The target was a bacterial GIY-YIG domain-containing protein.

Target sequence: MKQFYYIYVLRSLKDEKNYTGYTKNLKLRFEQHTNGEVESTRNRRPLVLIYFEGCLNQQDAMHREKYLKTHYGIMYLKNRLKQWSNEGSNLI

Starting nanobody, numbered sequentially rather than by an antibody scheme: QVQLVESGGGLVQPGRSLRLSCAASGYTVSGGPMAWYRQAPGKQRELVASIDQLEVKYYADSVKGRFTISRDNGKNTVYLQMNSLKPEDTAVYYCNVIGRSYWGQGTQVTVSS

The predicted pose of the binder on its target:
């Protein structure tokens, strides 16, 4: 099986803002975030995995992560997740 | 139309265990992030535990190590195993899908000596 490289987006239920990251192992990385093992998100838990993309080239994934962190990438993602956001973001 | 029906609550002494069930219809429990919430009288509803599509589990600090969330896809049911119950766990417990408003009636858990 070929190695997928993932770009992922978490939504903080605490501050209602997103976090974007890159990983080779999506489940392990999300577990690390959830367990408080990632400093940048430790105090922002609980976190919900709301989006991810996968591809077969690491440099393409890293470039995509950088893009999704720009103003244009943020607007792209906002439009991409429009229906999810509109379904009532009562993230209790 | 989605329905979530909670059951398994009751009156128990401190230190005892209960297992709550959340039976779903109209929604596949493996298809989204399932969660248990609780609400004590006069307090806001709070997230207790969740399990997402990748089987990643979250627990609030107040219940970590005592509660376990799980899912039985064959029965389309989500569970909350509550061990070492304390009086502060007294609340109405609800299940839901994170980000959705499919609230049911809930199930009362009362922990009292």
């Amino acid at each position: 099986m070929k190695q997928f490289y993932y770009i992922y987006v978490l939504r903080s239920l605490k501050d209602e803002k997103n976090y974007t990251g890159y990983t080779k192992n999506l489940k392990l990385r999300f577990e690390q975030h959830t367990n408080g093992e990632v400093e940048s998100t430790r105090n922002r838990r609980p976190l919900v995995l709301i989006y991810f993309e996968g591809c077969l080239n690491q440099q393409d994934a890293m470039h995509r992560e950088k893009y999704l962190k720009t103003h244009y990438g943020i607007m792209y993602l906002k439009n991409r997740l429009k229906q999810w956001s509109n379904e009532g973001s009562n993230l209790i | 139309q989605v329905q979530l029906v909670e059951s398994g609550g009751g009156l128990v002494q401190p230190g005892r265990s209960l297992r709550l069930s959340c039976a779903a219809s109209g929604y596949t429990v493996s298809g989204g992030p399932m969660a248990w919430y609780r609400q004590a009288p006069g307090k806001q509803r709070e997230l207790v535990a969740s399990i997402d599509q990748l089987e990643v589990k979250y627990y609030a600090d107040s219940v970590k190590g005592r509660f376990t969330i799980s899912r039985d896809n064959g029965k389309n049911t989500v569970y909350l195993q509550m061990n070492s119950l304390k009086p502060e766990d007294t609340a109405v417990y609800y299940c839901n899908v994170i980000g959705r408003s499919y609230w049911g009636q809930g199930t009362q858990v009362t922990v009292s000596s």

All structures and changes in binding were predicted by computation, and none was checked experimentally.

The first mutant combined L54Y and Y58S, and its predicted affinity was far lower than that of the starting design, the initial template. In the binder's CDR2, Leu54 had rested against target Leu26 and Lys27, with a backbone hydrogen bond to the latter, while Tyr58 covered target Thr34 and Pro46. No reliable pose emerged, so crowding at 54 and lost ring packing at 58 were only possible causes.

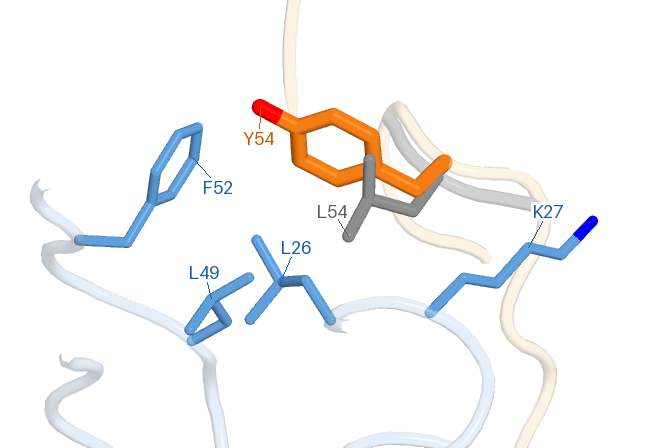
L54Y overlaid on the template's pose, with the old side chain gray, the new one orange, and target Leu26, Lys27, Leu49 and Phe52 blue. Throughout, dashed lines are the polar contacts of just the one model drawn; the text goes by what most predictions agree on, which may be fewer bonds.

D52N with V56T made predicted binding much weaker. Binder Asp52 had lain against target Phe30, and Val56 against Phe30, Glu31 and Thr34 of the same helix. Both edits roughly preserved size, yet the placement became uncertain, suggesting that the charge at 52 or the nonpolar surface at 56 mattered.

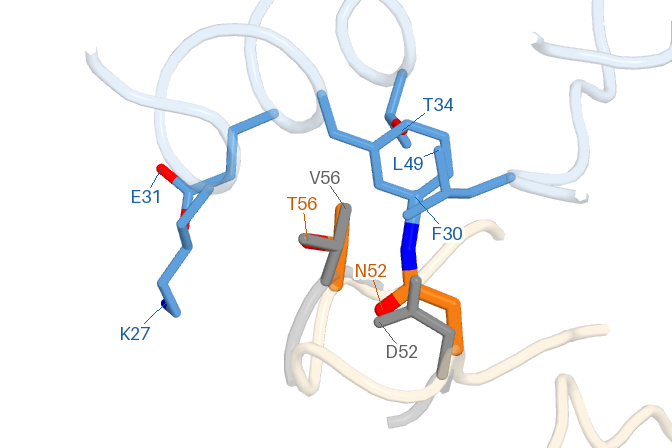
V56T and D52N beside target Phe30, Glu31 and Thr34.

The V56F, K57H, I98Y mutant was far inferior by the score. Rings replaced binder Val56 on the target helix and Ile98 on target Val48, whereas Lys57 had only grazed target Thr34. Excess bulk was plausible, though there was no dependable model to show it.

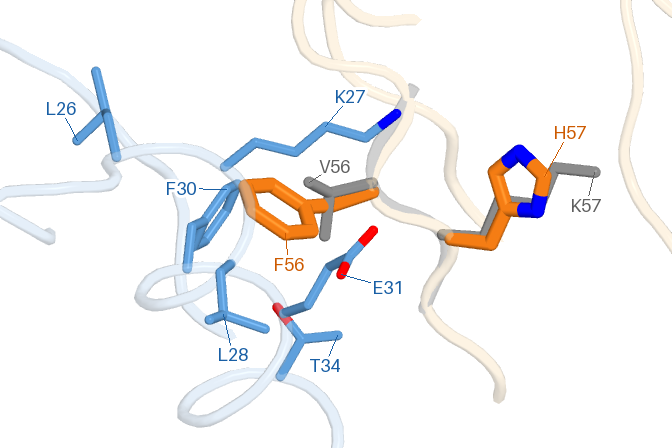
V56F and K57H on the template's pose, near target Phe30, Glu31 and Thr34.

With E55G and Y58W, predicted affinity was again much lower. Binder Glu55 had hardly reached target Lys27, but Tyr58 sat directly on target Thr34 and Pro46. The pose was unresolved; the larger indole may have fitted poorly, or glycine may have loosened the loop.

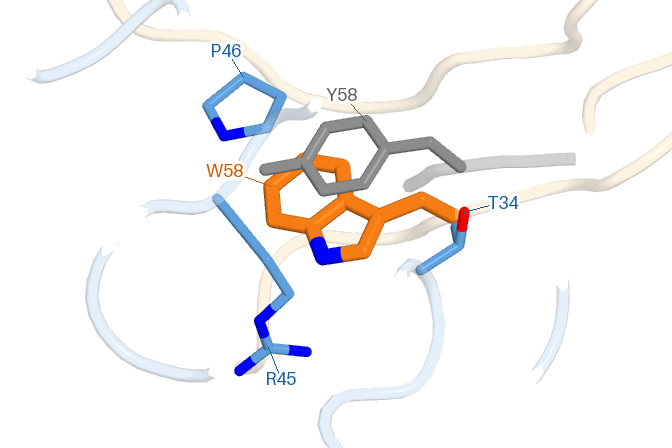
Y58W with target Thr34, Arg45 and Pro46.

Combining D52G, L54I and Y58W gave far weaker predicted binding. These edits removed the side chain on target Phe30, moved a branch point beside target Leu26 and enlarged the ring over target Pro46. Without a trustworthy complex, I could not separate their effects.

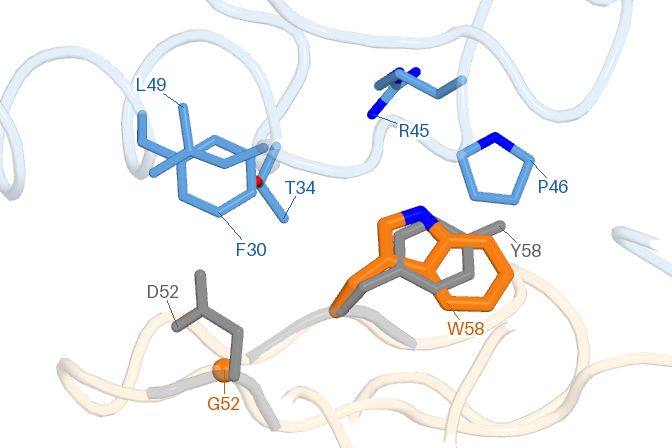
Y58W and D52G on the template's pose, with target Phe30, Thr34 and Pro46.

Y58L, G99D and R100I together were greatly inferior by the score. The binder gave up its ring at 58 and the arginine that formed a salt bridge with target Glu87. Its new Asp99 might also have repelled that glutamate, although the geometry was uncertain.

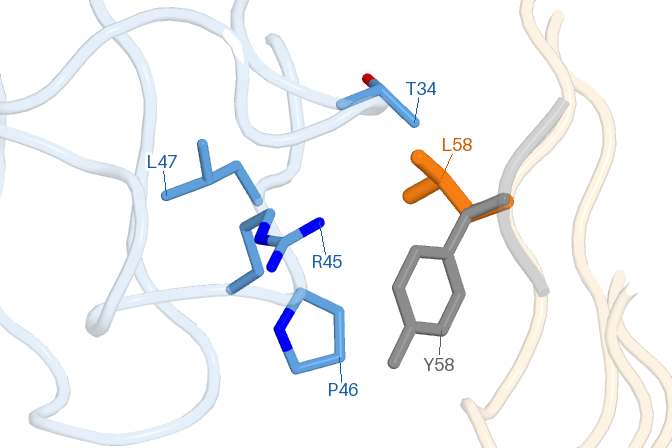
Y58L on the template's pose, near target Thr34, Arg45 and Pro46.

E55G with S101K left predicted affinity about the same. Binder Gly55 made no lasting contact, and Lys101 brushed target Glu87 where serine had brushed Asn90. The pose shifted, breaking the salt bridge from binder Arg100 while bringing its Val2, Tyr27 and Val97 onto target Leu91. Those changes may have cancelled out, and the template was kept.

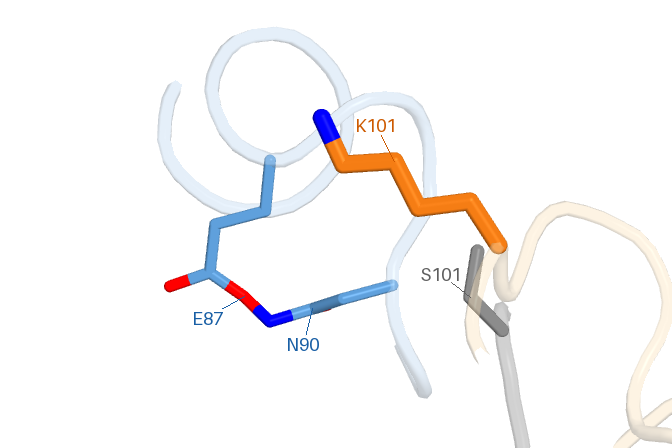
S101K with target Glu87 and Asn90.

For L54V plus K57E, predicted binding was much weaker. Valine shortened the side chain that had reached target Leu26 and Lys27, and glutamate reversed a charge on the fringe near target Thr34. Either could have contributed, as no clear binding mode remained.

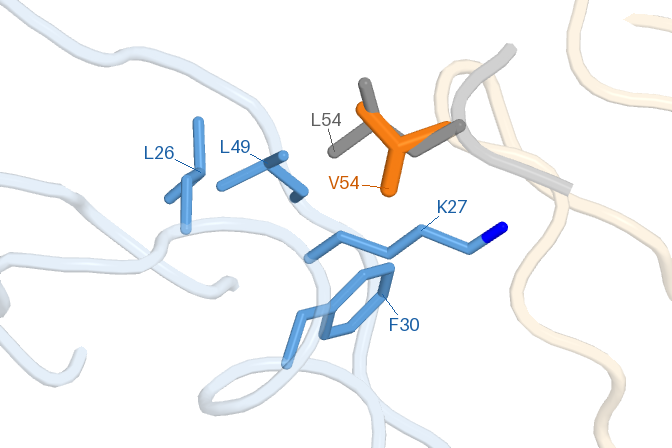
L54V on the template's pose, beside target Leu26, Lys27 and Phe30.

The mutant carrying L54Y and G99R had far lower predicted affinity. Binder Gly99, in CDR3, had only skimmed target Glu87, Gly88 and Leu91, whereas Leu54 was seated on the target helix. Both positions grew considerably, and the binder could no longer be placed reliably.

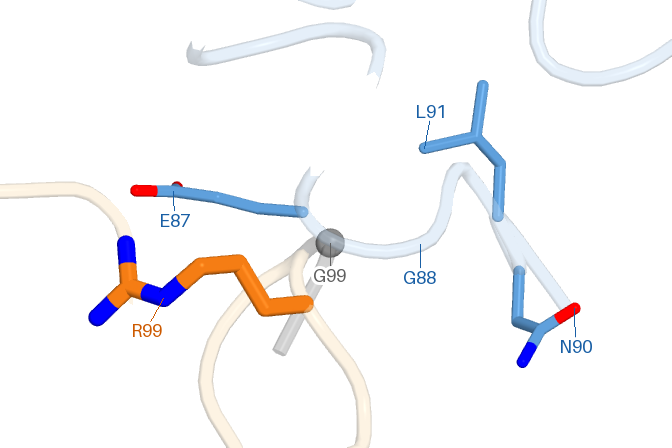
G99R on the template's pose, near target Glu87, Gly88 and Leu91.

L54W, I98K and G99N proved far inferior by the score. A large ring replaced the leucine on target Leu26, and a charge replaced the isoleucine on target Val48. Disrupted hydrophobic packing was a reasonable guess, but no settled pose supported it.

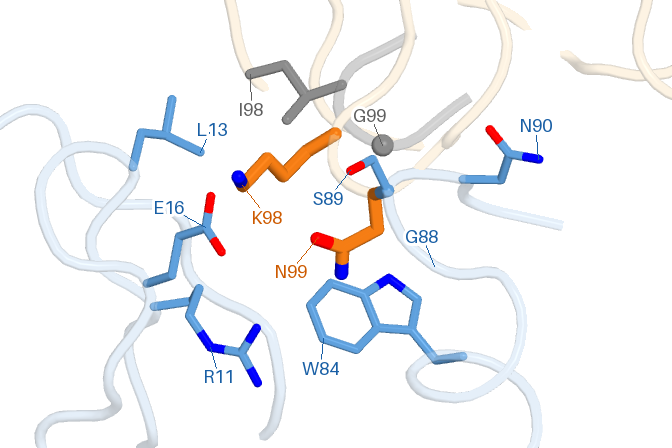
I98K and G99N among target Arg11, Leu13, Glu16 and Trp84.

Pairing Y58F with G99R left predicted binding essentially unchanged, so neither edit was adopted. Binder Phe58 still covered target Thr34 and Pro46, suggesting that the hydroxyl was dispensable. Arg99 reached target Leu13 and Trp84 and formed a salt bridge with Glu16, but its closeness to the positive target Arg11 may have offset those gains. Binder Val56 also picked up target Lys27. Since Arg99 was tolerated here, L54Y was the likelier liability in their earlier pairing.

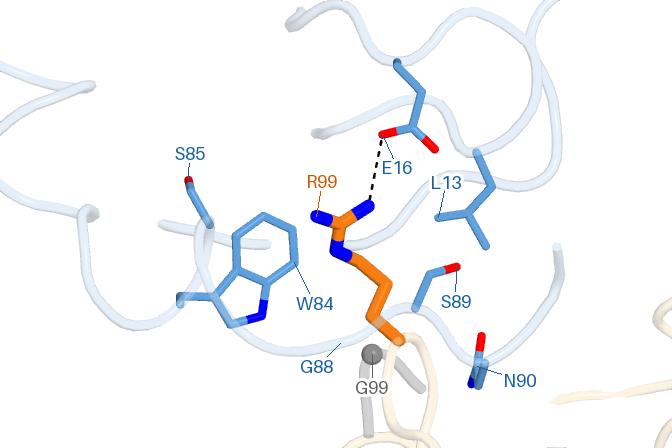
G99R with target Leu13, Glu16 and Trp84.

After Y58R and I98P, predicted affinity was much lower. A flexible, charged side chain replaced the ring on target Pro46, near target Arg45, while proline replaced the isoleucine on target Val48. Repulsion or a distorted CDR3 could have been responsible, but the model was too uncertain to tell.

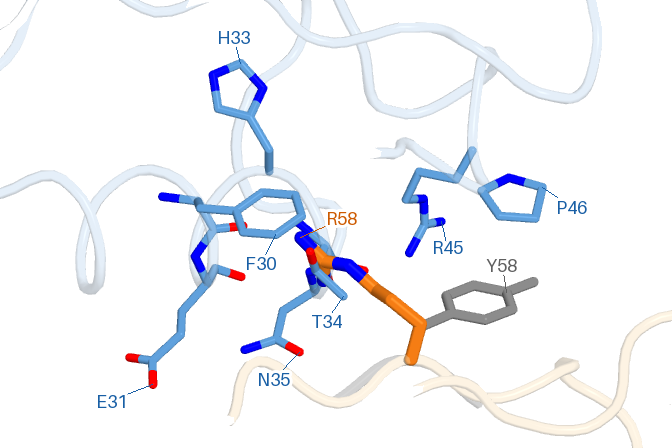
Y58R on the template's pose, near target Thr34, Arg45 and Pro46.

D52I and L54E produced far weaker predicted binding. Although isoleucine might seem a natural partner for target Phe30, it came with a carboxylate in place of the leucine on target Leu26. Burying such a charge is usually costly, though no credible pose showed whether that happened.

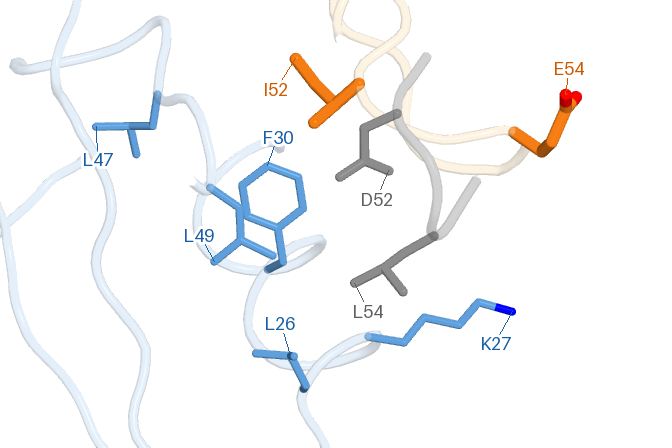
D52I and L54E beside target Leu26, Lys27 and Phe30.

The D52Y, K57Y, G99A mutant was markedly inferior by the score. Of the binder residues replaced, only Asp52 had made substantial contact, with target Phe30. Tyrosine may have been too large there, but the complex was poorly defined.

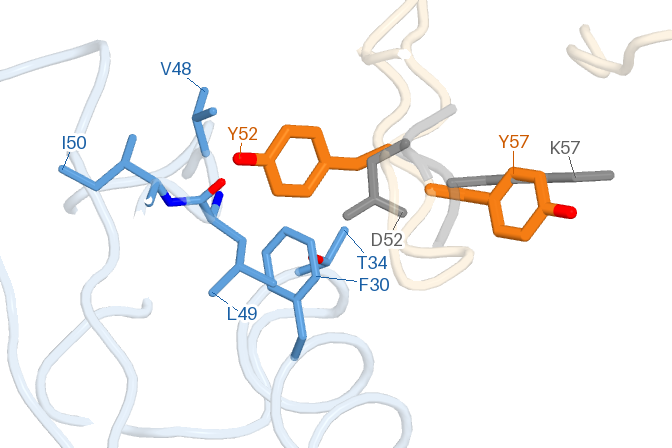
D52Y and K57Y on the template's pose, with target Phe30, Thr34 and Leu49.

With G99P and S101K, predicted affinity was higher, and this mutant became the template. Binder Pro99 lay against target Trp84 and Lys101 against target Gly88, where glycine and serine had made only glancing contacts. Binder Arg100 traded its salt bridge for a hydrogen bond to the backbone of target Leu91. Binder Val2 gained a backbone hydrogen bond with target Ile92, and Val56 reached target Lys27. Proline suits aromatic faces, but neither edit was tested alone.

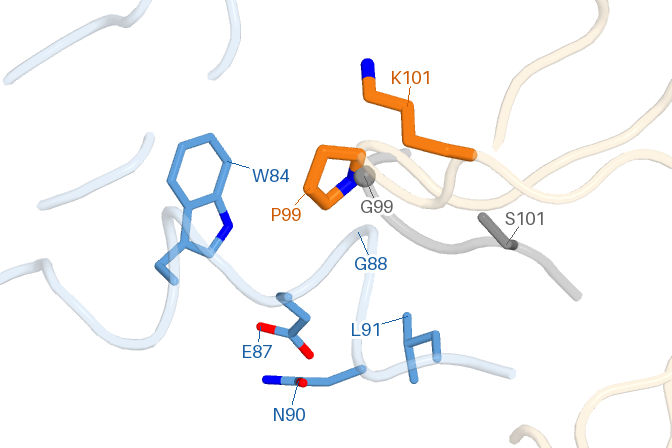
G99P and S101K with target Trp84, Glu87, Gly88 and Leu91.

Adding Q53P, P99L and R100T made predicted binding stronger, and all three passed into the template. Binder Leu99 kept target Trp84 and extended to Arg11, Leu13, Val48 and Leu91, while binder Pro33 gained target Val48. Position 53 had no stable contact before or after. Binder Thr100 lost arginine's hold on target Leu91, and the contacts of binder Val2, Lys101 and Tyr102 with the target's tail also went. Leucine filling a largely hydrophobic patch probably outweighed these losses, although its contribution was not isolated.

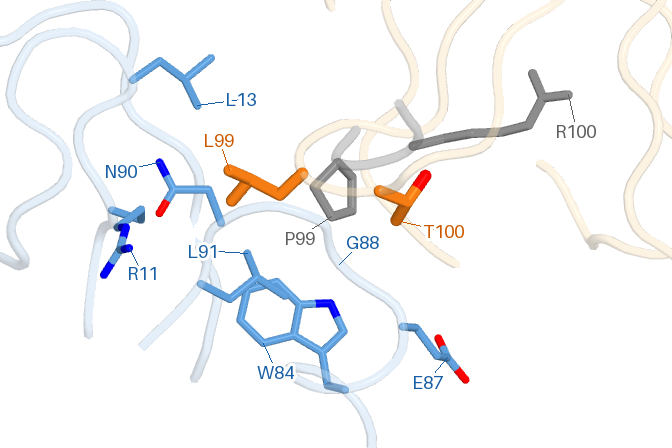
P99L and R100T among target Arg11, Leu13, Trp84 and Leu91.

P53I, L99G and T100S gave much lower predicted affinity than this template. Binder Ile53 stayed clear of the target, and Ser100 remained peripheral. Gly99 merely skirted the patch that leucine had filled, while binder Pro33 lost target Val48 and Ile98 lost target Leu13. This again pointed to the side chain at 99.

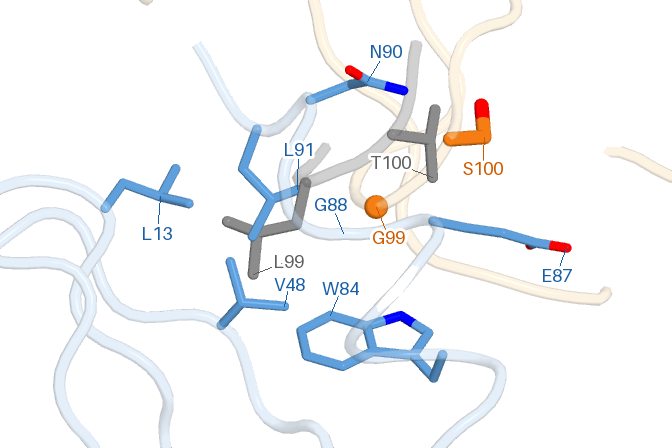
L99G and T100S with target Leu13, Val48, Trp84 and Leu91.

The mutant with D52G, V56T and Y58F was far inferior by the score and had no convincing pose. Binder Phe58 had been tolerated earlier, so suspicion fell on removing Asp52 from target Phe30 and adding a hydroxyl at 56 against the same helix.

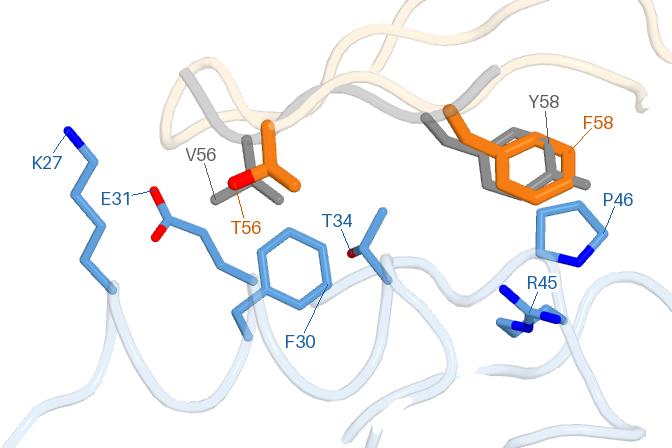
V56T and Y58F beside target Phe30, Glu31, Thr34 and Pro46.

The best design overall carried Q53P, G99L, R100T and S101K, and its predicted binding was far stronger than at the start.

Final sequence: QVQLVESGGGLVQPGRSLRLSCAASGYTVSGGPMAWYRQAPGKQRELVASIDPLEVKYYADSVKGRFTISRDNGKNTVYLQMNSLKPEDTAVYYCNVILTKYWGQGTQVTVSS

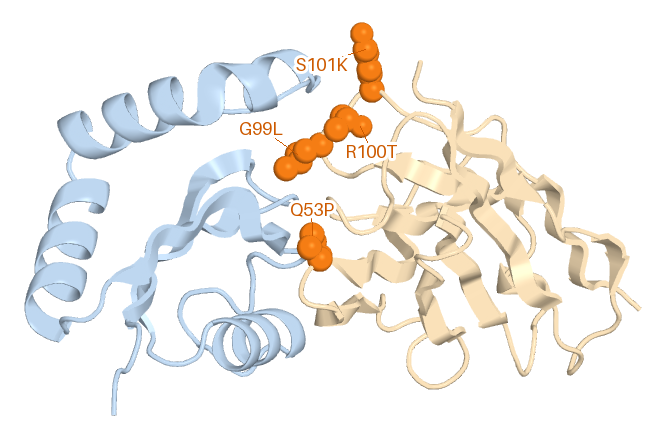
The final complex, with the target pale blue, the binder pale orange and the side chains that differ from the start as orange spheres.

The predictions favored a binder that held two target surfaces. On the helix side, they favored the original CDR2 contacts: Asp52 on target Phe30, Leu54 on target Leu26 and Lys27, a compact nonpolar Val56 along the helix, and tyrosine or phenylalanine at 58 over target Thr34 and Pro46. Every mutant altering 52, 54 or 56, or putting anything else at 58, fared much worse, though always alongside other edits.

On the patch around target Leu13, Val48 and Trp84, they favored aliphatic CDR3 side chains, Ile98 and especially Leu99, while the salt bridge to target Glu87 appeared expendable. The changes they argued against were resizing or changing the polarity of the CDR2 contact residues, replacing Ile98, and leaving position 99 without a side chain.